Substitutions in a nanobody against an Rrf2 family regulator

The target is an Rrf2 family transcriptional regulator from a Saprospiraceae bacterium: MIFLSFYHFSINIFILLLHMLSKTSKYGLKATTHMVSHHEAGKLFKVEELSTELQIPKHFLAKVMLDLTKKGILSSVKGPRGGFYFSDIQLEFTPADVIFALENDDFLRTCIMEIRPCDLQKTCPFHNKYSVIKQEIISGLQCNTFRDLISTS

The starting nanobody, numbered sequentially rather than by an antibody scheme, is: QVQLVESGGGLVQAGGSLRLSCAASGFTADISAMHWYRQAPGKEREWVAAIYVFNGTTHYADSVKGRFTISRDNAKNTVYLQMNSLKPEDTAVYYCNVTTYSDDTPTEEYWGQGTQVTVSS

In silico complex, binder last:
Amino acid sequence: MIFLSFYHFSINIFILLLHMLSKTSKYGLKATTHMVSHHEAGKLFKVEELSTELQIPKHFLAKVMLDLTKKGILSSVKGPRGGFYFSDIQLEFTPADVIFALENDDFLRTCIMEIRPCDLQKTCPFHNKYSVIKQEIISGLQCNTFRDLISTS
Amino acid sequence: QVQLVESGGGLVQAGGSLRLSCAASGFTADISAMHWYRQAPGKEREWVAAIYVFNGTTHYADSVKGRFTISRDNAKNTVYLQMNSLKPEDTAVYYCNVTTYSDDTPTEEYWGQGTQVTVSS
Repeated sequence: MIFLSFYHFSINIFILLLHMLSKTSKYGLKATTHMVSHHEAGKLFKVEELSTELQIPKHFLAKVMLDLTKKGILSSVKGPRGGFYFSDIQLEFTPADVIFALENDDFLRTCIMEIRPCDLQKTCPFHNKYSVIKQEIISGLQCNTFRDLISTS
Repeated sequence: QVQLVESGGGLVQAGGSLRLSCAASGFTADISAMHWYRQAPGKEREWVAAIYVFNGTTHYADSVKGRFTISRDNAKNTVYLQMNSLKPEDTAVYYCNVTTYSDDTPTEEYWGQGTQVTVSS
């Protein structure tokens, strides 16, 4: 009985975590993590190569990479020898920063019940507990900068 | 056309405070990030702090963490550097730097002319 309740609760929490992130955010994390894993001074990453390696549709990945560049998380070089890269300063970003850039402003405020933003606490009975769970997930994604991840990869 | 105008530099005693400002104007592309750099005489220019426009995320060099605060005026394209607990090693020319993005242009950087900060012992 207790084991079944724990297993069912774990499955529900996992499903909720999957709904926290859009496909855009998941692909953004996948692309930036790949770039970190293969980081070399002066190396540029082309959308075609990332698309093939990560099995992400090229047009969708291109939009994600450009959005991250517009927001200053990535940099780009134009032309046939161009591509995307992290500048030295941009390596101070964390995986959580990628999520915040690609999600709406309401990411942390989204109610687990999907009724309304959790900043309206009187209308969301799970706000306090859900806020703690969200913050723990975000804290885990904020623990390391991309620079830190390069040194462990 | 594009202008970055730093102000607020000067002479201050160790332990004192200064607030630098950088007013950004003339940009046609979207500003993605605003930065402060500094260069002491005879040394390489070093990054000090960054603020990112999309959500106000800030980053600091280890040498200034806890003493300096970067901020941006929501109503203006103006970035500030509040410098507290100043030390003689903070003496440098401080430069404003802005990065931009547009659909047809790669990442571009723009630099101000700098403002002198001198911290006396």

All structures and binding effects described here are computed predictions, not measurements.

The first design carries p.Ser32Pro in the binder's CDR1, where serine lightly brushes target Thr69, Lys70, Lys71 and Gly72. The predicted outcome is a large loss of binding. The variant cannot be placed reliably on the target, so contacts offer no explanation, though proline may distort the loop by restricting its backbone. The starting sequence is kept.

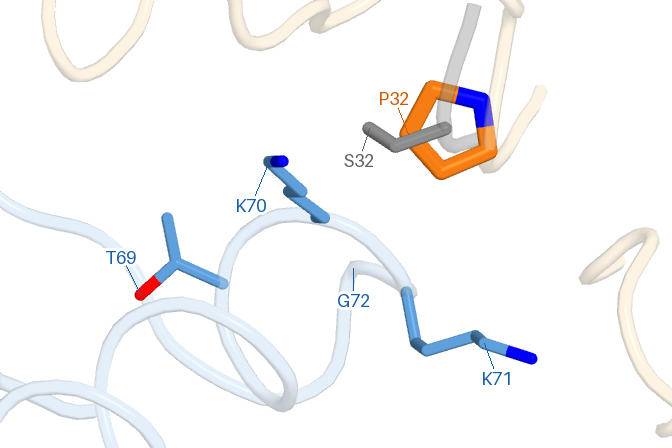
The p.Ser32Pro site, with the old side chain in gray, the new one in orange, and target Thr69, Lys70, Lys71 and Gly72 in blue. Each close-up shows one of several predicted models, with close polar atoms joined by dashes; some don't hold up in repeat predictions, and the text doesn't count them.

In CDR3, p.Pro106Ser replaces a proline that rests against target Val77. This variant is predicted to bind better and becomes the best design so far. Serine only grazes target Ser76 and Lys78, but binder Thr107 gains contact with target Ser75, while binder Tyr37 leaves target Ile89. Removing the rigid ring may let the loop settle along the target's strand.

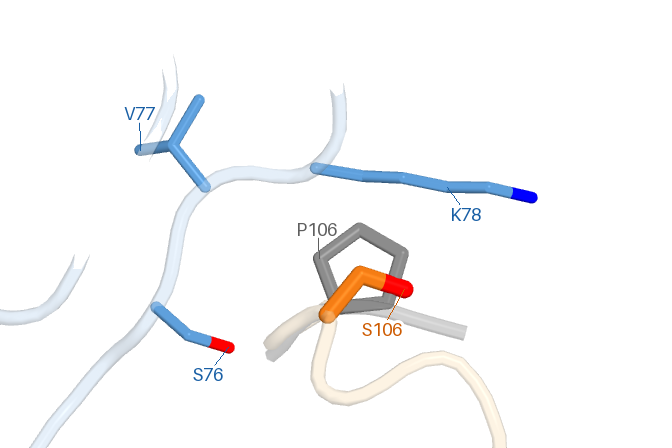
The p.Pro106Ser site beside target Ser76, Val77 and Lys78.

With Ser106 in place, p.Ser32Pro is tried again, on a serine that still skims target Thr69 through Gly72. Predicted binding after the substitution is greatly reduced. No dependable binding arrangement emerges, suggesting that the change in CDR3 cannot offset a proline in CDR1. Ser32 stays.

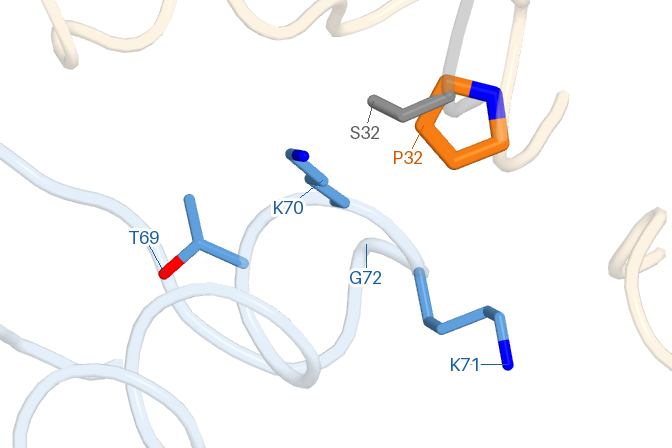
The p.Ser32Pro site beside target Thr69, Lys70, Lys71 and Gly72.

In CDR2, p.Thr57Ile replaces a threonine that only just reaches target Phe93. The expected effect on affinity is beneficial, and Ile57 joins Ser106 in the best design so far. Isoleucine nestles against Phe100 on a target helix. Nearby, binder Ala50 meets target Phe93, and binder Tyr52 gains contact with target Ile73 and a hydrogen bond to target Asp97. A longer, nonpolar side chain probably suits this aromatic patch and helps seat the rest of CDR2.

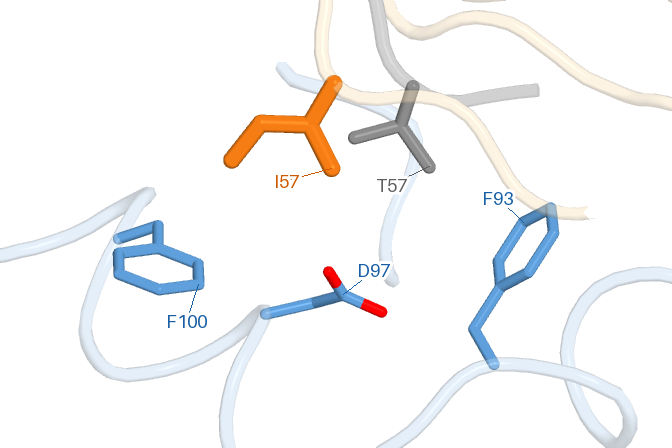
The p.Thr57Ile site beside target Phe93, Asp97 and Phe100.

On this background, p.Ser32Pro replaces a serine in faint contact with target Lys70, Lys71 and Gly72. The sequence containing it is predicted to bind far more loosely and is set aside. Again there is no reliable model of the complex. The same result on three backgrounds points to a local problem, perhaps proline's constrained geometry or its missing backbone NH.

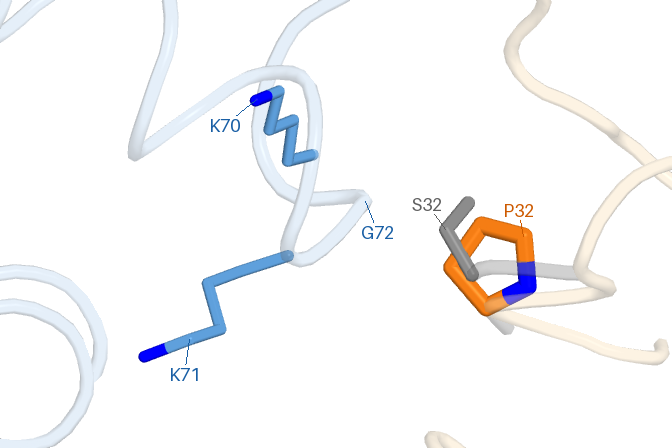
The p.Ser32Pro site beside target Lys70, Lys71 and Gly72.

The next design, p.Ile57Tyr, puts an aromatic ring where isoleucine leans on target Phe100. The computed outcome is a large loss of binding, so Ile57 stays. Tyrosine gives up Phe100 and merely brushes target Asp97, and the contacts that binder Ala50 and Tyr52 gained with Ile57 disappear. The ring is probably too bulky for the space that isoleucine fills.

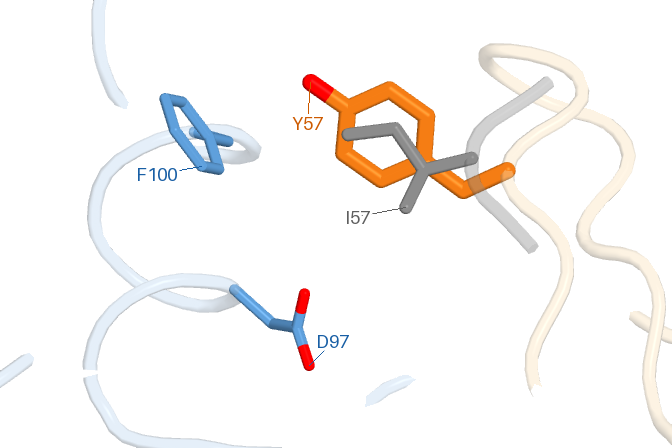
The p.Ile57Tyr site beside target Asp97 and Phe100.

In CDR3, p.Ser102Trp enlarges a residue that lies at the edge of target Lys78. This variant is predicted to bind much worse and is dropped. Its position on the target is too uncertain to read contacts from. One possibility is that the loop cannot house an indole ring while keeping its binding shape.

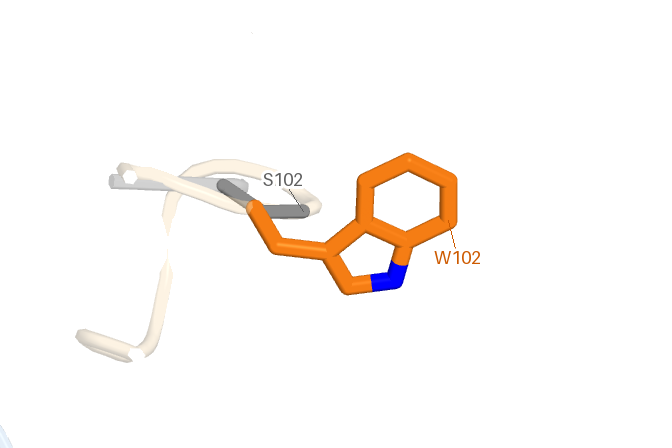
The p.Ser102Trp site, with no target residue near enough to be drawn.

Binder His59 in CDR2 lies against target Phe93 and hydrogen-bonds to target Asp97, and p.His59Val makes it smaller and nonpolar. Modelled binding is sharply reduced, so histidine is retained. Valine touches target Glu92 instead. Binder Phe54 picks up target Ile73, but binder Ala50 loses Phe93, and binder Tyr52 loses Ile73 and its bond to Asp97. Histidine seems to offer a combination of shape and polarity that valine cannot match.

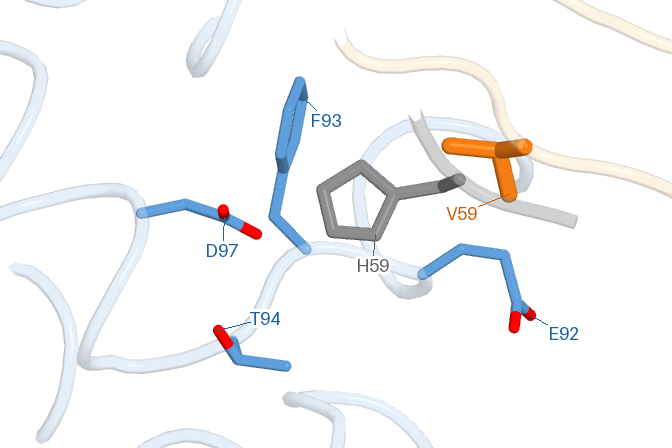
The p.His59Val site beside target Glu92, Phe93, Thr94 and Asp97.

Also in CDR2, p.Phe54Tyr adds a hydroxyl to a ring that sits among target Lys71, Phe100 and Ala101. The expected effect on affinity is strongly detrimental, and Phe54 stays. Tyrosine keeps Lys71 and Ala101 but loses Phe100. The hydroxyl may crowd this largely nonpolar site, or shed its water without finding a hydrogen-bond partner in return.

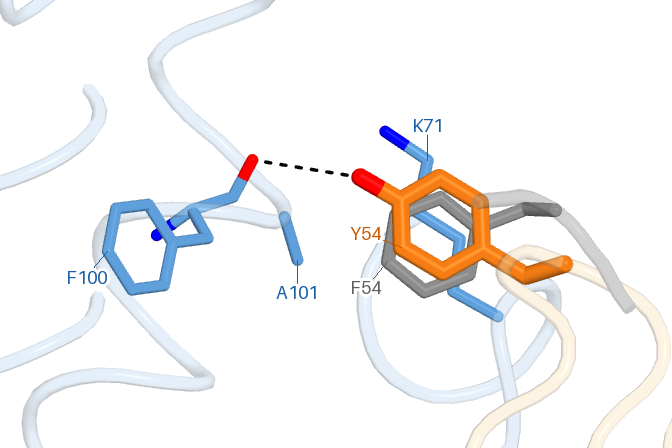
The p.Phe54Tyr site beside target Lys71, Phe100 and Ala101.

In CDR3, p.Tyr101His changes the ring that lies against Thr69 and Lys70 on a target helix. The sequence containing it is predicted to bind about as tightly, and the best design so far keeps Tyr101. Histidine holds both contacts. Binder Asp103 gains a salt bridge to target Lys70, while binder Thr107 loses a hydrogen bond to target Ser76. A smaller polar ring appears adequate, and the other changes may offset each other.

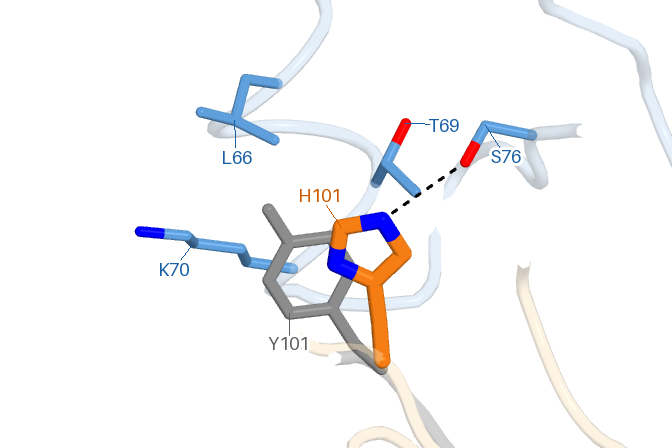
The p.Tyr101His site beside target Leu66, Thr69, Lys70 and Ser76.

With p.Ile57Val, the CDR2 side chain touching target Phe100 is shortened by one carbon. The predicted outcome is a loss of binding, and isoleucine is kept. Valine makes no lasting contact with the target. Binder Tyr37 regains target Ile89, but the Ala50 and Tyr52 contacts that arrived with binder Ile57 are gone. Being nonpolar is apparently not enough here without the length to reach Phe100.

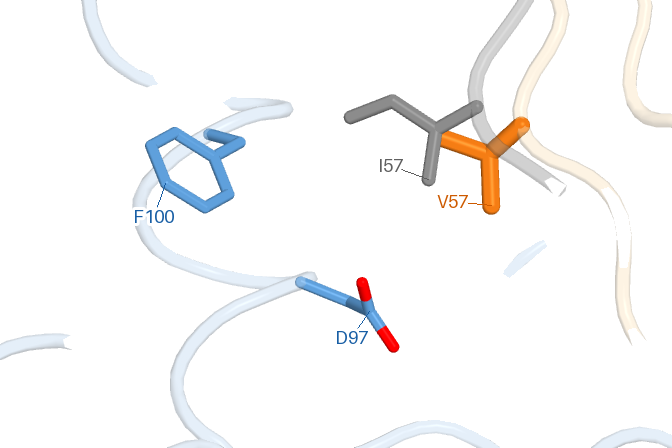
The p.Ile57Val site beside target Asp97 and Phe100.

The p.Tyr101Trp design enlarges the CDR3 ring that meets target Thr69 and Lys70. This variant is predicted to bind worse and is not kept. Tryptophan holds both contacts and adds target Leu66, while binder Ser106 reaches target Val77. However, the hydrogen bonds from binder Tyr52 to target Asp97 and from binder Thr107 to target Ser76 are lost. The larger ring may gain its extra contact by shifting the rest of the interface.

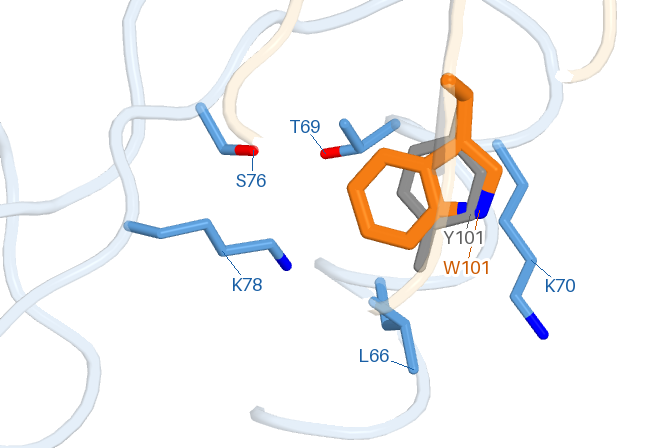
The p.Tyr101Trp site beside target Leu66, Thr69, Lys70, Ser76 and Lys78.

Further along CDR3, p.Asp103Tyr replaces an aspartate in slight contact with target Lys78. Computed binding is reduced, so Asp103 remains. Tyrosine finds no stable partner, and CDR2 rearranges. Binder Phe54 and His59 gain target Ile73 and Glu92 respectively, while binder Ala50 loses target Phe93 and binder Tyr52 loses Ile73 and its bond to target Asp97. A negative charge may be useful near target Lys70 and Lys78 even without close contact.

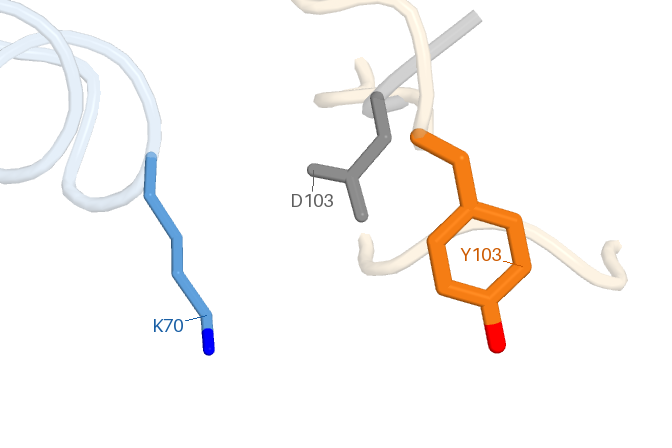
The p.Asp103Tyr site beside target Lys70.

The neighboring binder aspartate also just grazes target Lys78, and p.Asp104Leu swaps it for a nonpolar residue of similar size. The expected effect on affinity is detrimental, and Asp104 stays. Leucine touches Lys78 just as lightly. Binder Phe54 and His59 again gain target Ile73 and Glu92, while binder Trp47, Ala50 and Tyr52 lose target Glu92, Phe93 and Ile73 respectively. Leucine probably gives up an attraction to the lysine without adding useful packing.

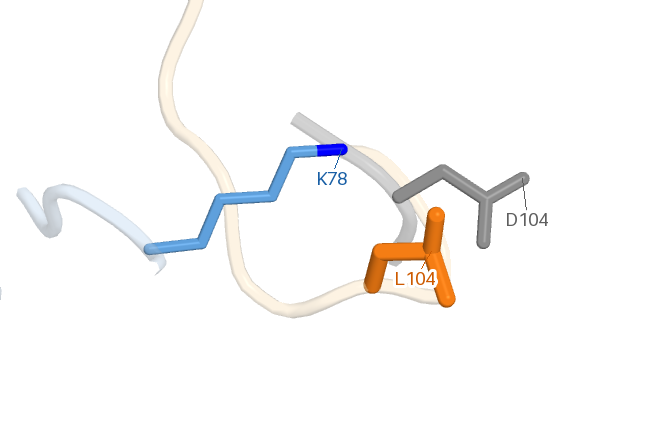
The p.Asp104Leu site beside target Lys78.

With p.Tyr101Phe, the CDR3 ring against target Thr69 and Lys70 has its hydroxyl removed. The resulting sequence is predicted to bind more loosely, so tyrosine is retained. Phenylalanine keeps both contacts and adds target Leu66. Binder Ile57 and His59 gain target Phe93 and Glu92, and the backbone of binder Thr105 bonds to target Ser76, but binder Ala50 and Tyr52 lose the contacts they gained with Ile57. Since histidine is tolerated, this position seems to prefer a polar ring no larger than tyrosine.

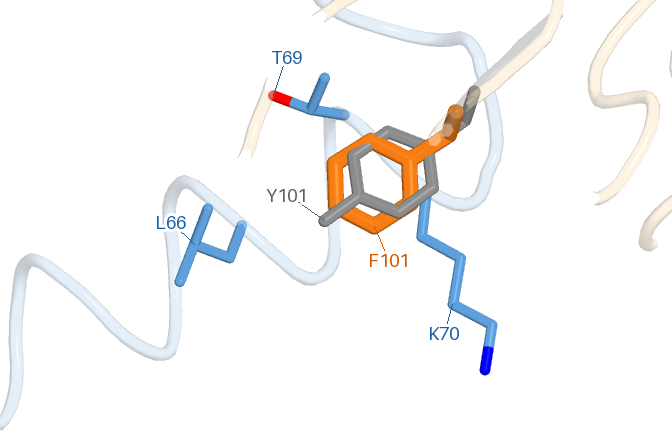
The p.Tyr101Phe site beside target Leu66, Thr69 and Lys70.

Back in CDR2, p.His59Tyr replaces the histidine that touches target Phe93 and bonds to target Asp97. The modelled outcome is a large loss of binding, and His59 stays. Tyrosine makes both of those interactions, so its own contacts do not explain the result. Its greater length may displace its neighbors, since binder Ala50 loses Phe93 and binder Tyr52 loses target Ile73 and its bond to Asp97.

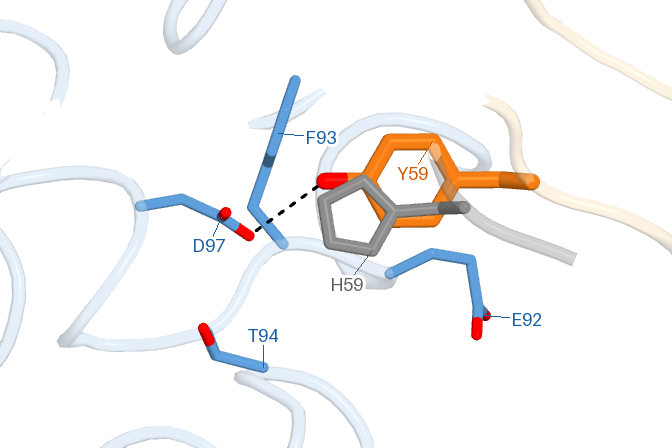
The p.His59Tyr site beside target Glu92, Phe93, Thr94 and Asp97.

The p.Tyr52Leu design replaces a CDR2 tyrosine that contacts target Gly72, Ile73, Phe93 and Asp97 and hydrogen-bonds to that aspartate. This variant is predicted to bind better and becomes the best design so far. Leucine keeps only Gly72 and Phe93, and binder Thr107 loses a hydrogen bond to target Ser76, so the contacts do not account for the gain. A compact nonpolar side chain may fit with less strain, and the tyrosine's hydrogen bond is apparently dispensable.

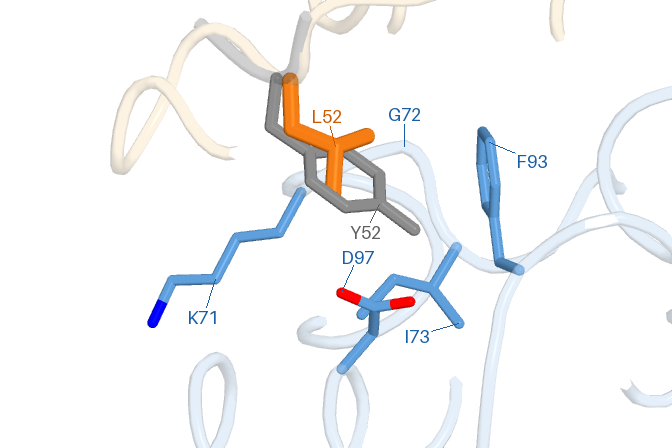
The p.Tyr52Leu site beside target Lys71, Gly72, Ile73, Phe93 and Asp97.

In CDR3, p.Ser106Gly removes a side chain that now hydrogen-bonds to the backbone of target Lys78. Predicted binding is essentially unchanged, and Ser106 is kept. Glycine only skims target Ser76 and Lys78, while binder Tyr101 gains contact with target Leu66 and Lys78, including a hydrogen bond to the latter. That glycine does about as well suggests the earlier gain here comes mainly from removing proline.

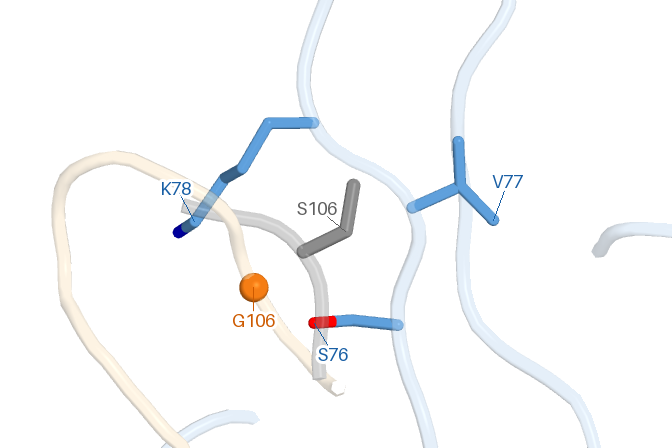
The p.Ser106Gly site beside target Ser76, Val77 and Lys78.

The best design overall combines p.Tyr52Leu, p.Thr57Ile and p.Pro106Ser. It is predicted to bind far better than the starting nanobody, and its interface is modelled with confidence.

Its sequence is: QVQLVESGGGLVQAGGSLRLSCAASGFTADISAMHWYRQAPGKEREWVAAILVFNGITHYADSVKGRFTISRDNAKNTVYLQMNSLKPEDTAVYYCNVTTYSDDTSTEEYWGQGTQVTVSS

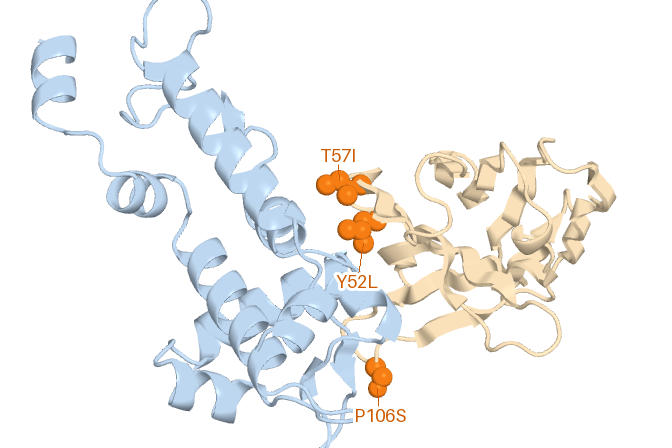
The whole final complex, with the target in pale blue, the binder in pale orange, and the side chains changed by p.Tyr52Leu, p.Thr57Ile and p.Pro106Ser as orange spheres.

For this target, the predictions favor a closely fitted, mostly nonpolar CDR2 over target Phe93, Phe100 and Ala101. Binder Ala50 and Leu52 cover Phe93, while Phe54 and Ile57 cover Phe100. Binder His59 adds a compact polar ring that touches Phe93 and bonds to target Asp97. Alongside them, binder His35 and Trp47 rest on target Ile89, though no substitution tests their importance.

In CDR3, the predictions favor tyrosine or histidine at binder position 101 against target Thr69 and Lys70, aspartates at 103 and 104 near the target's lysines, and serine or glycine at 106. This loop follows the target from Ser75 to Lys78, with hydrogen bonds from binder Asp103, Ser106 and Thr107.

The binder residues that the predictions disfavor are proline at 32 or 106, tryptophan at 102, tyrosine at 54, 57 or 59, valine at 57 or 59, phenylalanine or tryptophan at 101, and hydrophobic replacements for the two aspartates. Across these designs, a side chain of suitable size and polarity appears to matter more than added bulk or extra contacts.